# A nanobody against an acyl carrier protein

Our target is an acyl carrier protein from Nonomuraea.

Target sequence: MIARNVFRLARESRFMVNEGRNIADDVLTIIKATLLIEAVDMKDNLFDVGADSLTLLEICTQIEEGFEIEVPLESVWEAPSASDIIRIVEDCVQKARELAAGGR

Starting nanobody, numbered sequentially along the chain: QVQLVESGGGLVQPGGSLRLSCAASRSINSNDIVGWYRQAPGKERESVASHLGGFTPRYADSVKGRFTISRDNAKNTVYLQMNSLKPEDTAVYYCTTIEPRAREESWGQGTQVTVSS

Every structure and binding outcome here is a computed prediction, untested by experiment.

## CDR2 and the surface around the target's W77

We begin with two changes to the nanobody, F to L at position 55 and R to W at position 58, and predicted binding is impaired. In the starting design, our template, F55 rests against the target's W77 and E78. R58 lies along target F47 and W77 and hydrogen-bonds to the W77 backbone. The variant cannot be placed reliably, so we keep the template.

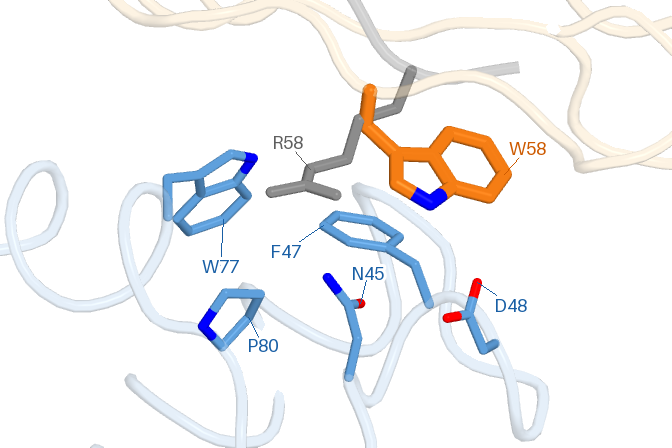
R to W at position 58 near target F47 and W77, with the old side chain gray, the new one orange and target residues blue. In every panel, a dashed line is a polar contact in that particular model; the text follows the consensus of the predictions, so the two can differ.

With L to P at position 52 and R to Q at position 58, predicted binding trails the template's. The binder's L52 touches target E74 and W77. Proline could strain that loop, and glutamine lacks arginine's reach, but without a trustworthy pose we cannot tell which matters.

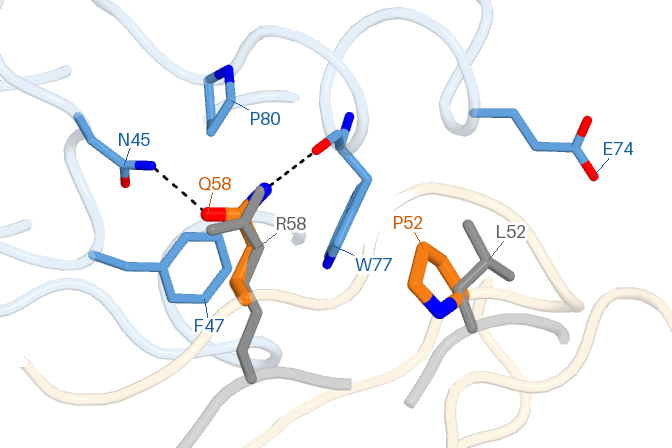
L to P at position 52 and R to Q at position 58, with target F47, E74 and W77.

Next, L to W at position 52 with F to V at position 55 is predicted to make little difference. Tryptophan keeps leucine's contacts and adds target L73, while valine still meets W77 and E78. Elsewhere the binder's R101 gains a salt bridge to target E64, and its P100 leaves L73. Gains and losses may cancel, and the template stays.

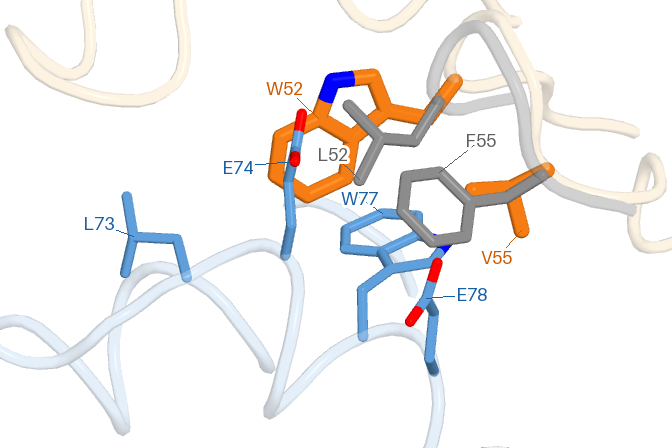
L to W at position 52 and F to V at position 55, with target L73, E74, W77 and E78.

Now take S to T at position 50 and L to Q at position 52. The modelled hold is far looser, with no dependable pose. The binder's S50 only grazes target S53 and W77. Threonine may crowd that spot, or polar glutamine may be a poor neighbour for the W77 ring.

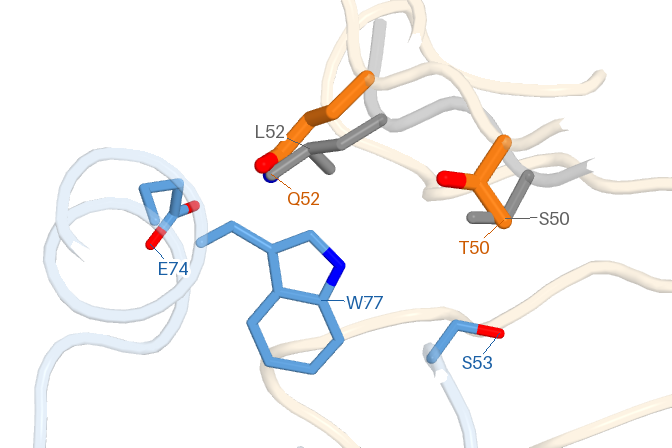
S to T at position 50 and L to Q at position 52, with target S53, E74 and W77.

## CDR3 and CDR2 across the target's helices

With L to W at position 52 and R to Y at position 103, predicted binding improves greatly. W52 again spans target L73, E74 and W77. In CDR3, R103 touched target L57 and formed a salt bridge with E64. Tyrosine keeps L57, adds T61, and hydrogen-bonds to T61 and E64. The binder's S50 also settles against W77, and its T56 hydrogen-bonds to E78. We saw W52 earlier without a gain, so we cannot credit it alone. Both changes enter the template.

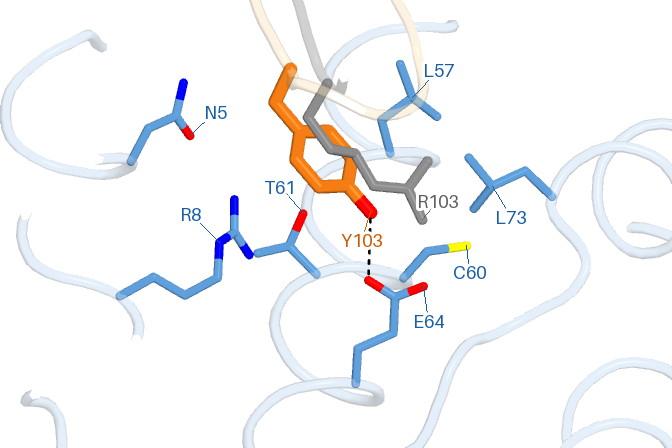
R to Y at position 103, with target L57, T61 and E64.

Under S to G at position 50 and R to L at position 101, predicted binding is badly impaired. Glycine retains only a faint touch on target S53 and W77. R101 had a salt bridge to target E70, a hydrogen bond to the V71 backbone and contact with L73. Leucine can make neither polar bond and finds no lasting partner, which plausibly contributes to the loss.

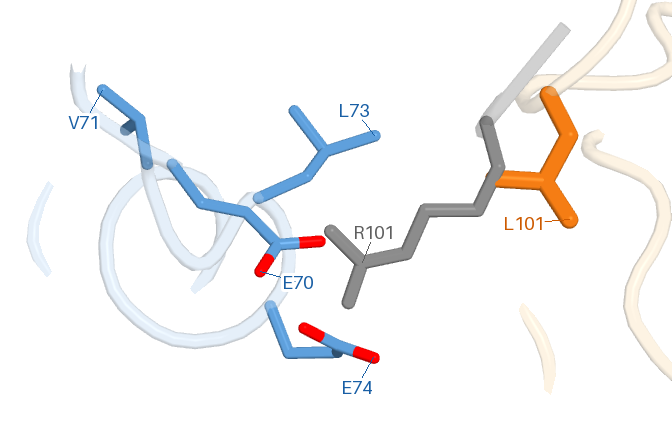
R to L at position 101, with target E70, V71 and L73.

With T to S at position 56 and P to G at position 100, computed binding falls far behind the template's, and the pose is uncertain. The binder's T56 hydrogen-bonds through its backbone to target W77 and E78, and through its side chain to E78. P100 sits against target L57. Serine keeps the hydroxyl, but both replacements allow more motion and may loosen their loops.

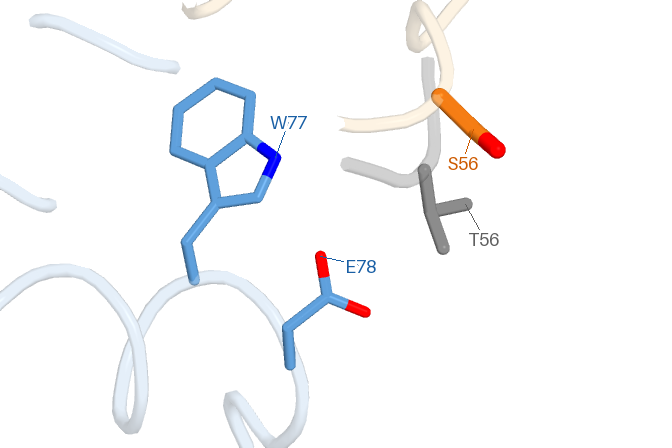
T to S at position 56, with target W77 and E78.

In the next step, R to N at position 58 with P to L at position 100 is expected to weaken binding sharply. No reliable pose emerges. Asparagine is probably too short to cover target F47 and W77 as arginine does, and leucine removes proline's backbone constraint beside L57.

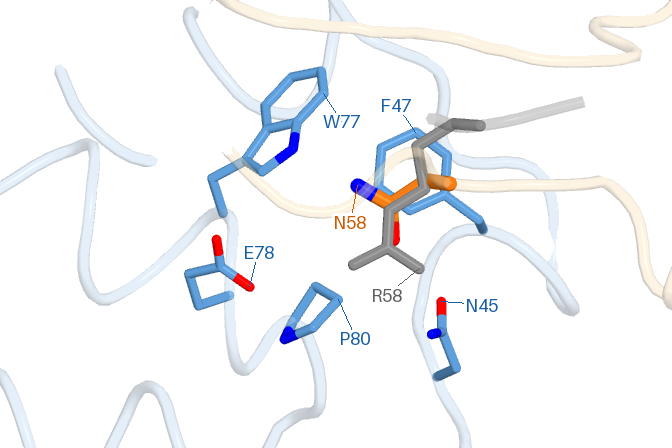
R to N at position 58, with target F47 and W77.

Consider W to F at position 52 with R to S at position 58. The predicted hold is much looser, and the binder's placement is unresolved. Both positions touch the target's W77 in the template, and both side chains shrink, so that ring may lose cover from two directions.

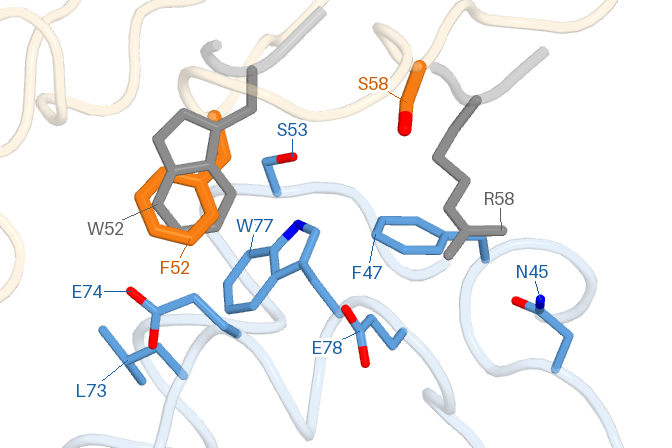
W to F at position 52 and R to S at position 58, with target F47, L73, E74 and W77.

## CDR3 and the helix bearing the target's L57

With P to F at position 100 and E to S at position 104, predicted binding worsens greatly, leaving no credible pose. The binder's E104 has no steady partner on the target, so we might suspect the loss of proline beside L57, though E104 could also help shape the loop.

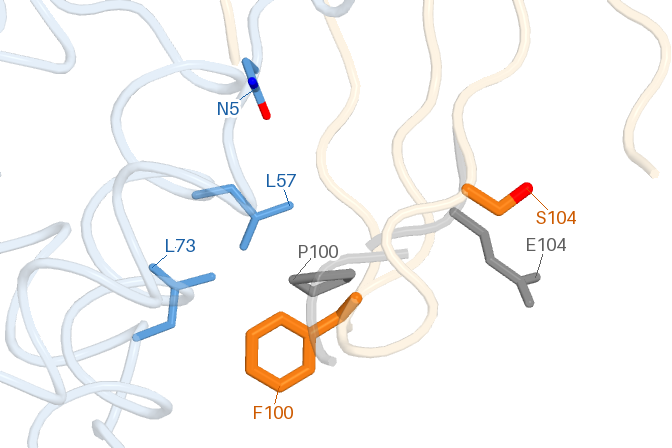
P to F at position 100 and E to S at position 104, with target L57 and L73.

Under Y to T at position 103 and E to D at position 105, computed binding is severely impaired, again without a dependable pose. The binder's Y103 meets target L57, T61 and E64, and its E105 touches target M1. Both replacements are shorter, but this step cannot tell us whether the lost reach matters.

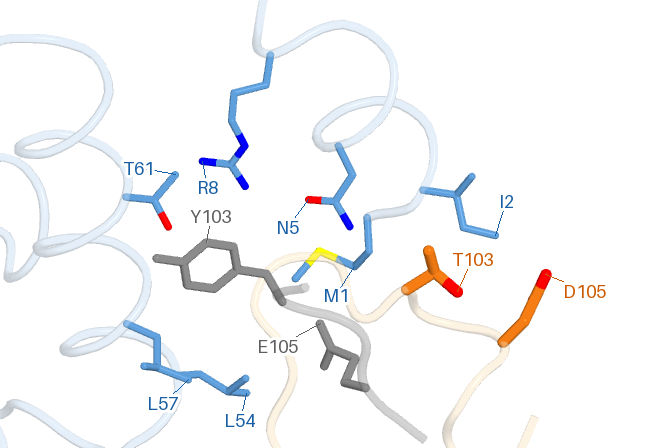
Y to T at position 103 and E to D at position 105, laid onto the template's pose, with target M1, L57 and T61.

With W to L at position 52 and P to F at position 100, predicted binding falls short of the template's. Leucine still reaches target L73, E74 and W77, and phenylalanine extends beyond L57 to C60, E64 and L73. Yet the binder's S50 leaves W77, and salt bridges disappear between binder R101 and target E70, and between binder K64 and target D48. A gain in local contact may cost more elsewhere.

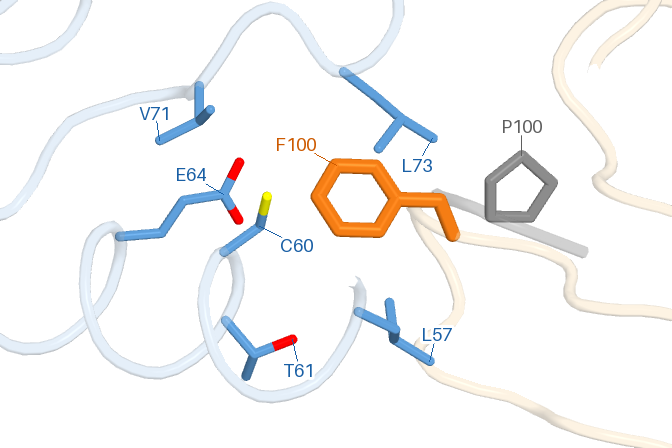
P to F at position 100, with target L57, C60, E64 and L73.

Then W to Y at position 52 with Y to A at position 103 leaves expected binding about the same. Tyrosine covers target L73, E74 and W77, as tryptophan did. Alanine gives up all of Y103's contacts, and the binder's R101 loses its bonds to target E70 and V71. The contacts do not explain this tolerance, but it suggests Y103 is dispensable. The template stays.

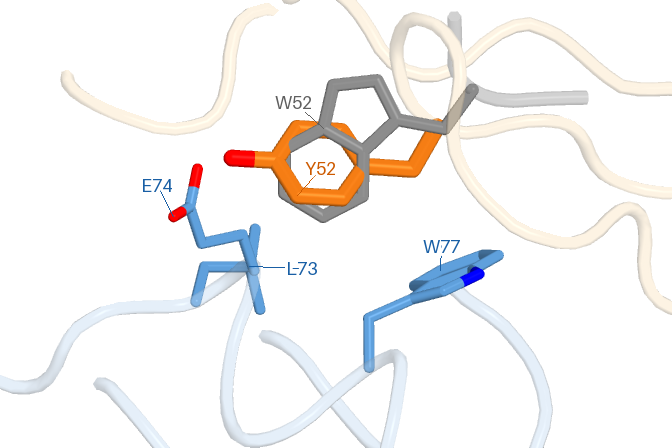
W to Y at position 52, with target L73, E74 and W77.

## The loops around the target's L57, L73 and W77

For I to W at position 33 with S to N at position 50, the modelled hold is far weaker and the pose undetermined. In CDR1, I33 touches target L57 and W77, and the binder's S50 also adjoins W77. Both replacements are larger and may overfill that space.

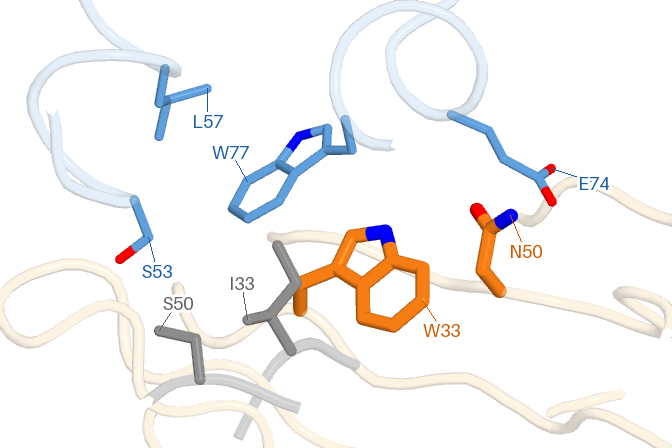
I to W at position 33 and S to N at position 50, with target L57 and W77.

With T to L at position 56 and R to K at position 101, predicted binding worsens markedly, and no pose is convincing. Leucine lacks the hydroxyl that bonds to target E78. Lysine keeps the charge, but may be less able than arginine to engage target E70 and the V71 backbone together.

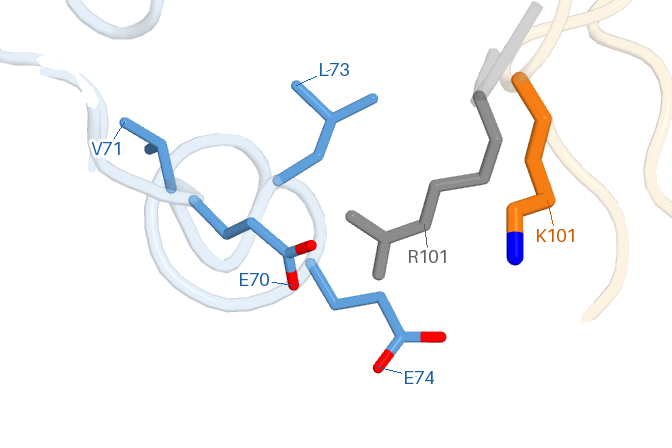
R to K at position 101, with target E70, V71 and L73.

Under W to L at position 52 and P to Y at position 100, predicted binding is heavily impaired. Leucine keeps tryptophan's partners, while tyrosine trades target L57 for L73. The binder's S50 loses W77, and its R101 loses E70 and L73. This fares worse than the matching variant with F100, suggesting that the added hydroxyl is hard to accommodate.

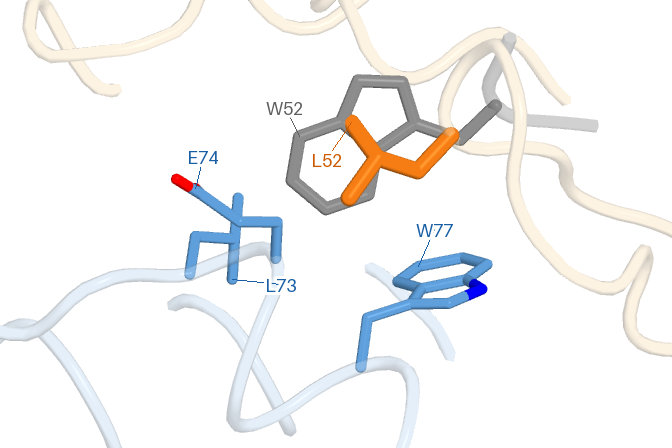
W to L at position 52, with target L73, E74 and W77.

With R to F at position 58 and P to Y at position 100, computed binding lags far behind the template's, without a settled pose. Phenylalanine might suit the aromatic target residues F47 and W77, but its ring cannot supply arginine's hydrogen bond. The proline beside target L57 is gone too.

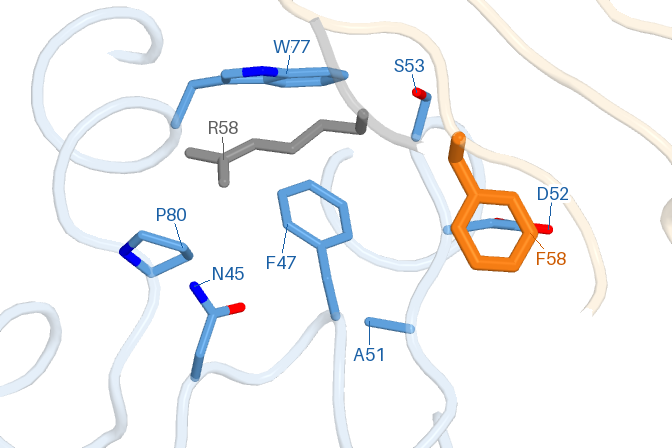
R to F at position 58, with target F47 and W77.

Next, R to W at position 58 with Y to S at position 103 is predicted to weaken binding greatly, and the placement is unreliable. Serine is too short for tyrosine's contacts, but so was the tolerated alanine. Suspicion therefore falls on position 58, where a rigid ring may fit poorly against target F47 and W77.

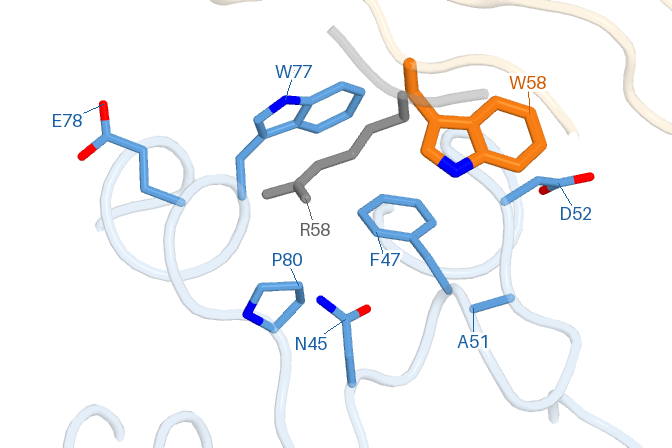
R to W at position 58, with target F47 and W77.

For I to V at position 98 with Y to G at position 103, the predicted hold is firmer. The binder's I98 touched target L54, and the smaller valine touches both L54 and L57. Glycine makes no lasting contact, giving up L57, T61 and E64. Less bulk may let CDR3 sit more comfortably against this helix, although we cannot separate the two changes. Both are carried forward.

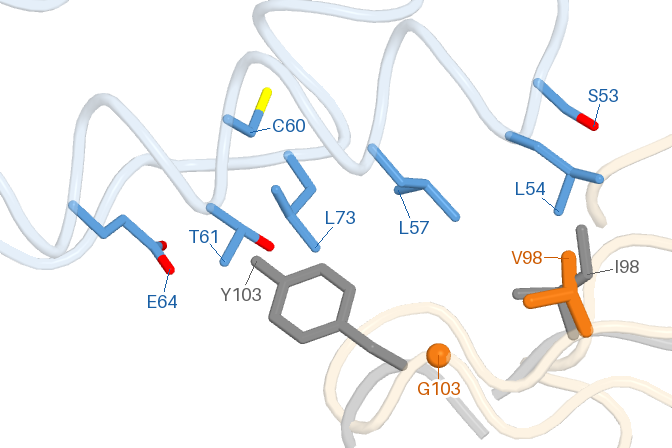
I to V at position 98 and Y to G at position 103, with target L54, L57, T61 and E64.

## The whole interface

That last variant is our best design, with a confidently modelled interface and far better predicted binding than the start. It differs by L to W at position 52, I to V at position 98 and R to G at position 103.

Final sequence: QVQLVESGGGLVQPGGSLRLSCAASRSINSNDIVGWYRQAPGKERESVASHWGGFTPRYADSVKGRFTISRDNAKNTVYLQMNSLKPEDTAVYYCTTVEPRAGEESWGQGTQVTVSS

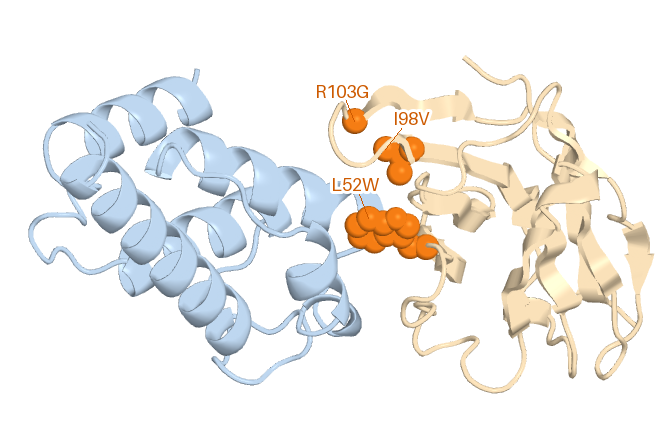
The final complex, with the target pale blue, the binder pale orange and side chains that differ from the start as orange spheres.

So what does this target want? Because the changes come in pairs, each preference is an inference. Around the target's W77, the predictions favor a large aromatic at binder position 52, isoleucine at 33, a small serine at 50 and threonine at 56 to bond with target E78. They favor arginine at 58, which covers target F47 and W77 and bonds to the W77 backbone. Every variant replacing it fares worse.

Against target L54 and L57, the predictions favor compact hydrophobic residues, valine at 98 and proline at 100, while position 103 needs no side chain. Arginine at 101 suits the acidic edge, pairing with target E64 and E70 and bonding to the V71 backbone. The framework contributes too, with binder Y37 hydrogen-bonding to target D52, and binder K64 pairing with target D48.

The predictions argue against crowding positions 33 and 50, putting proline or glutamine at 52, and replacing R58, P100 or R101, even where a larger side chain would touch more of the target.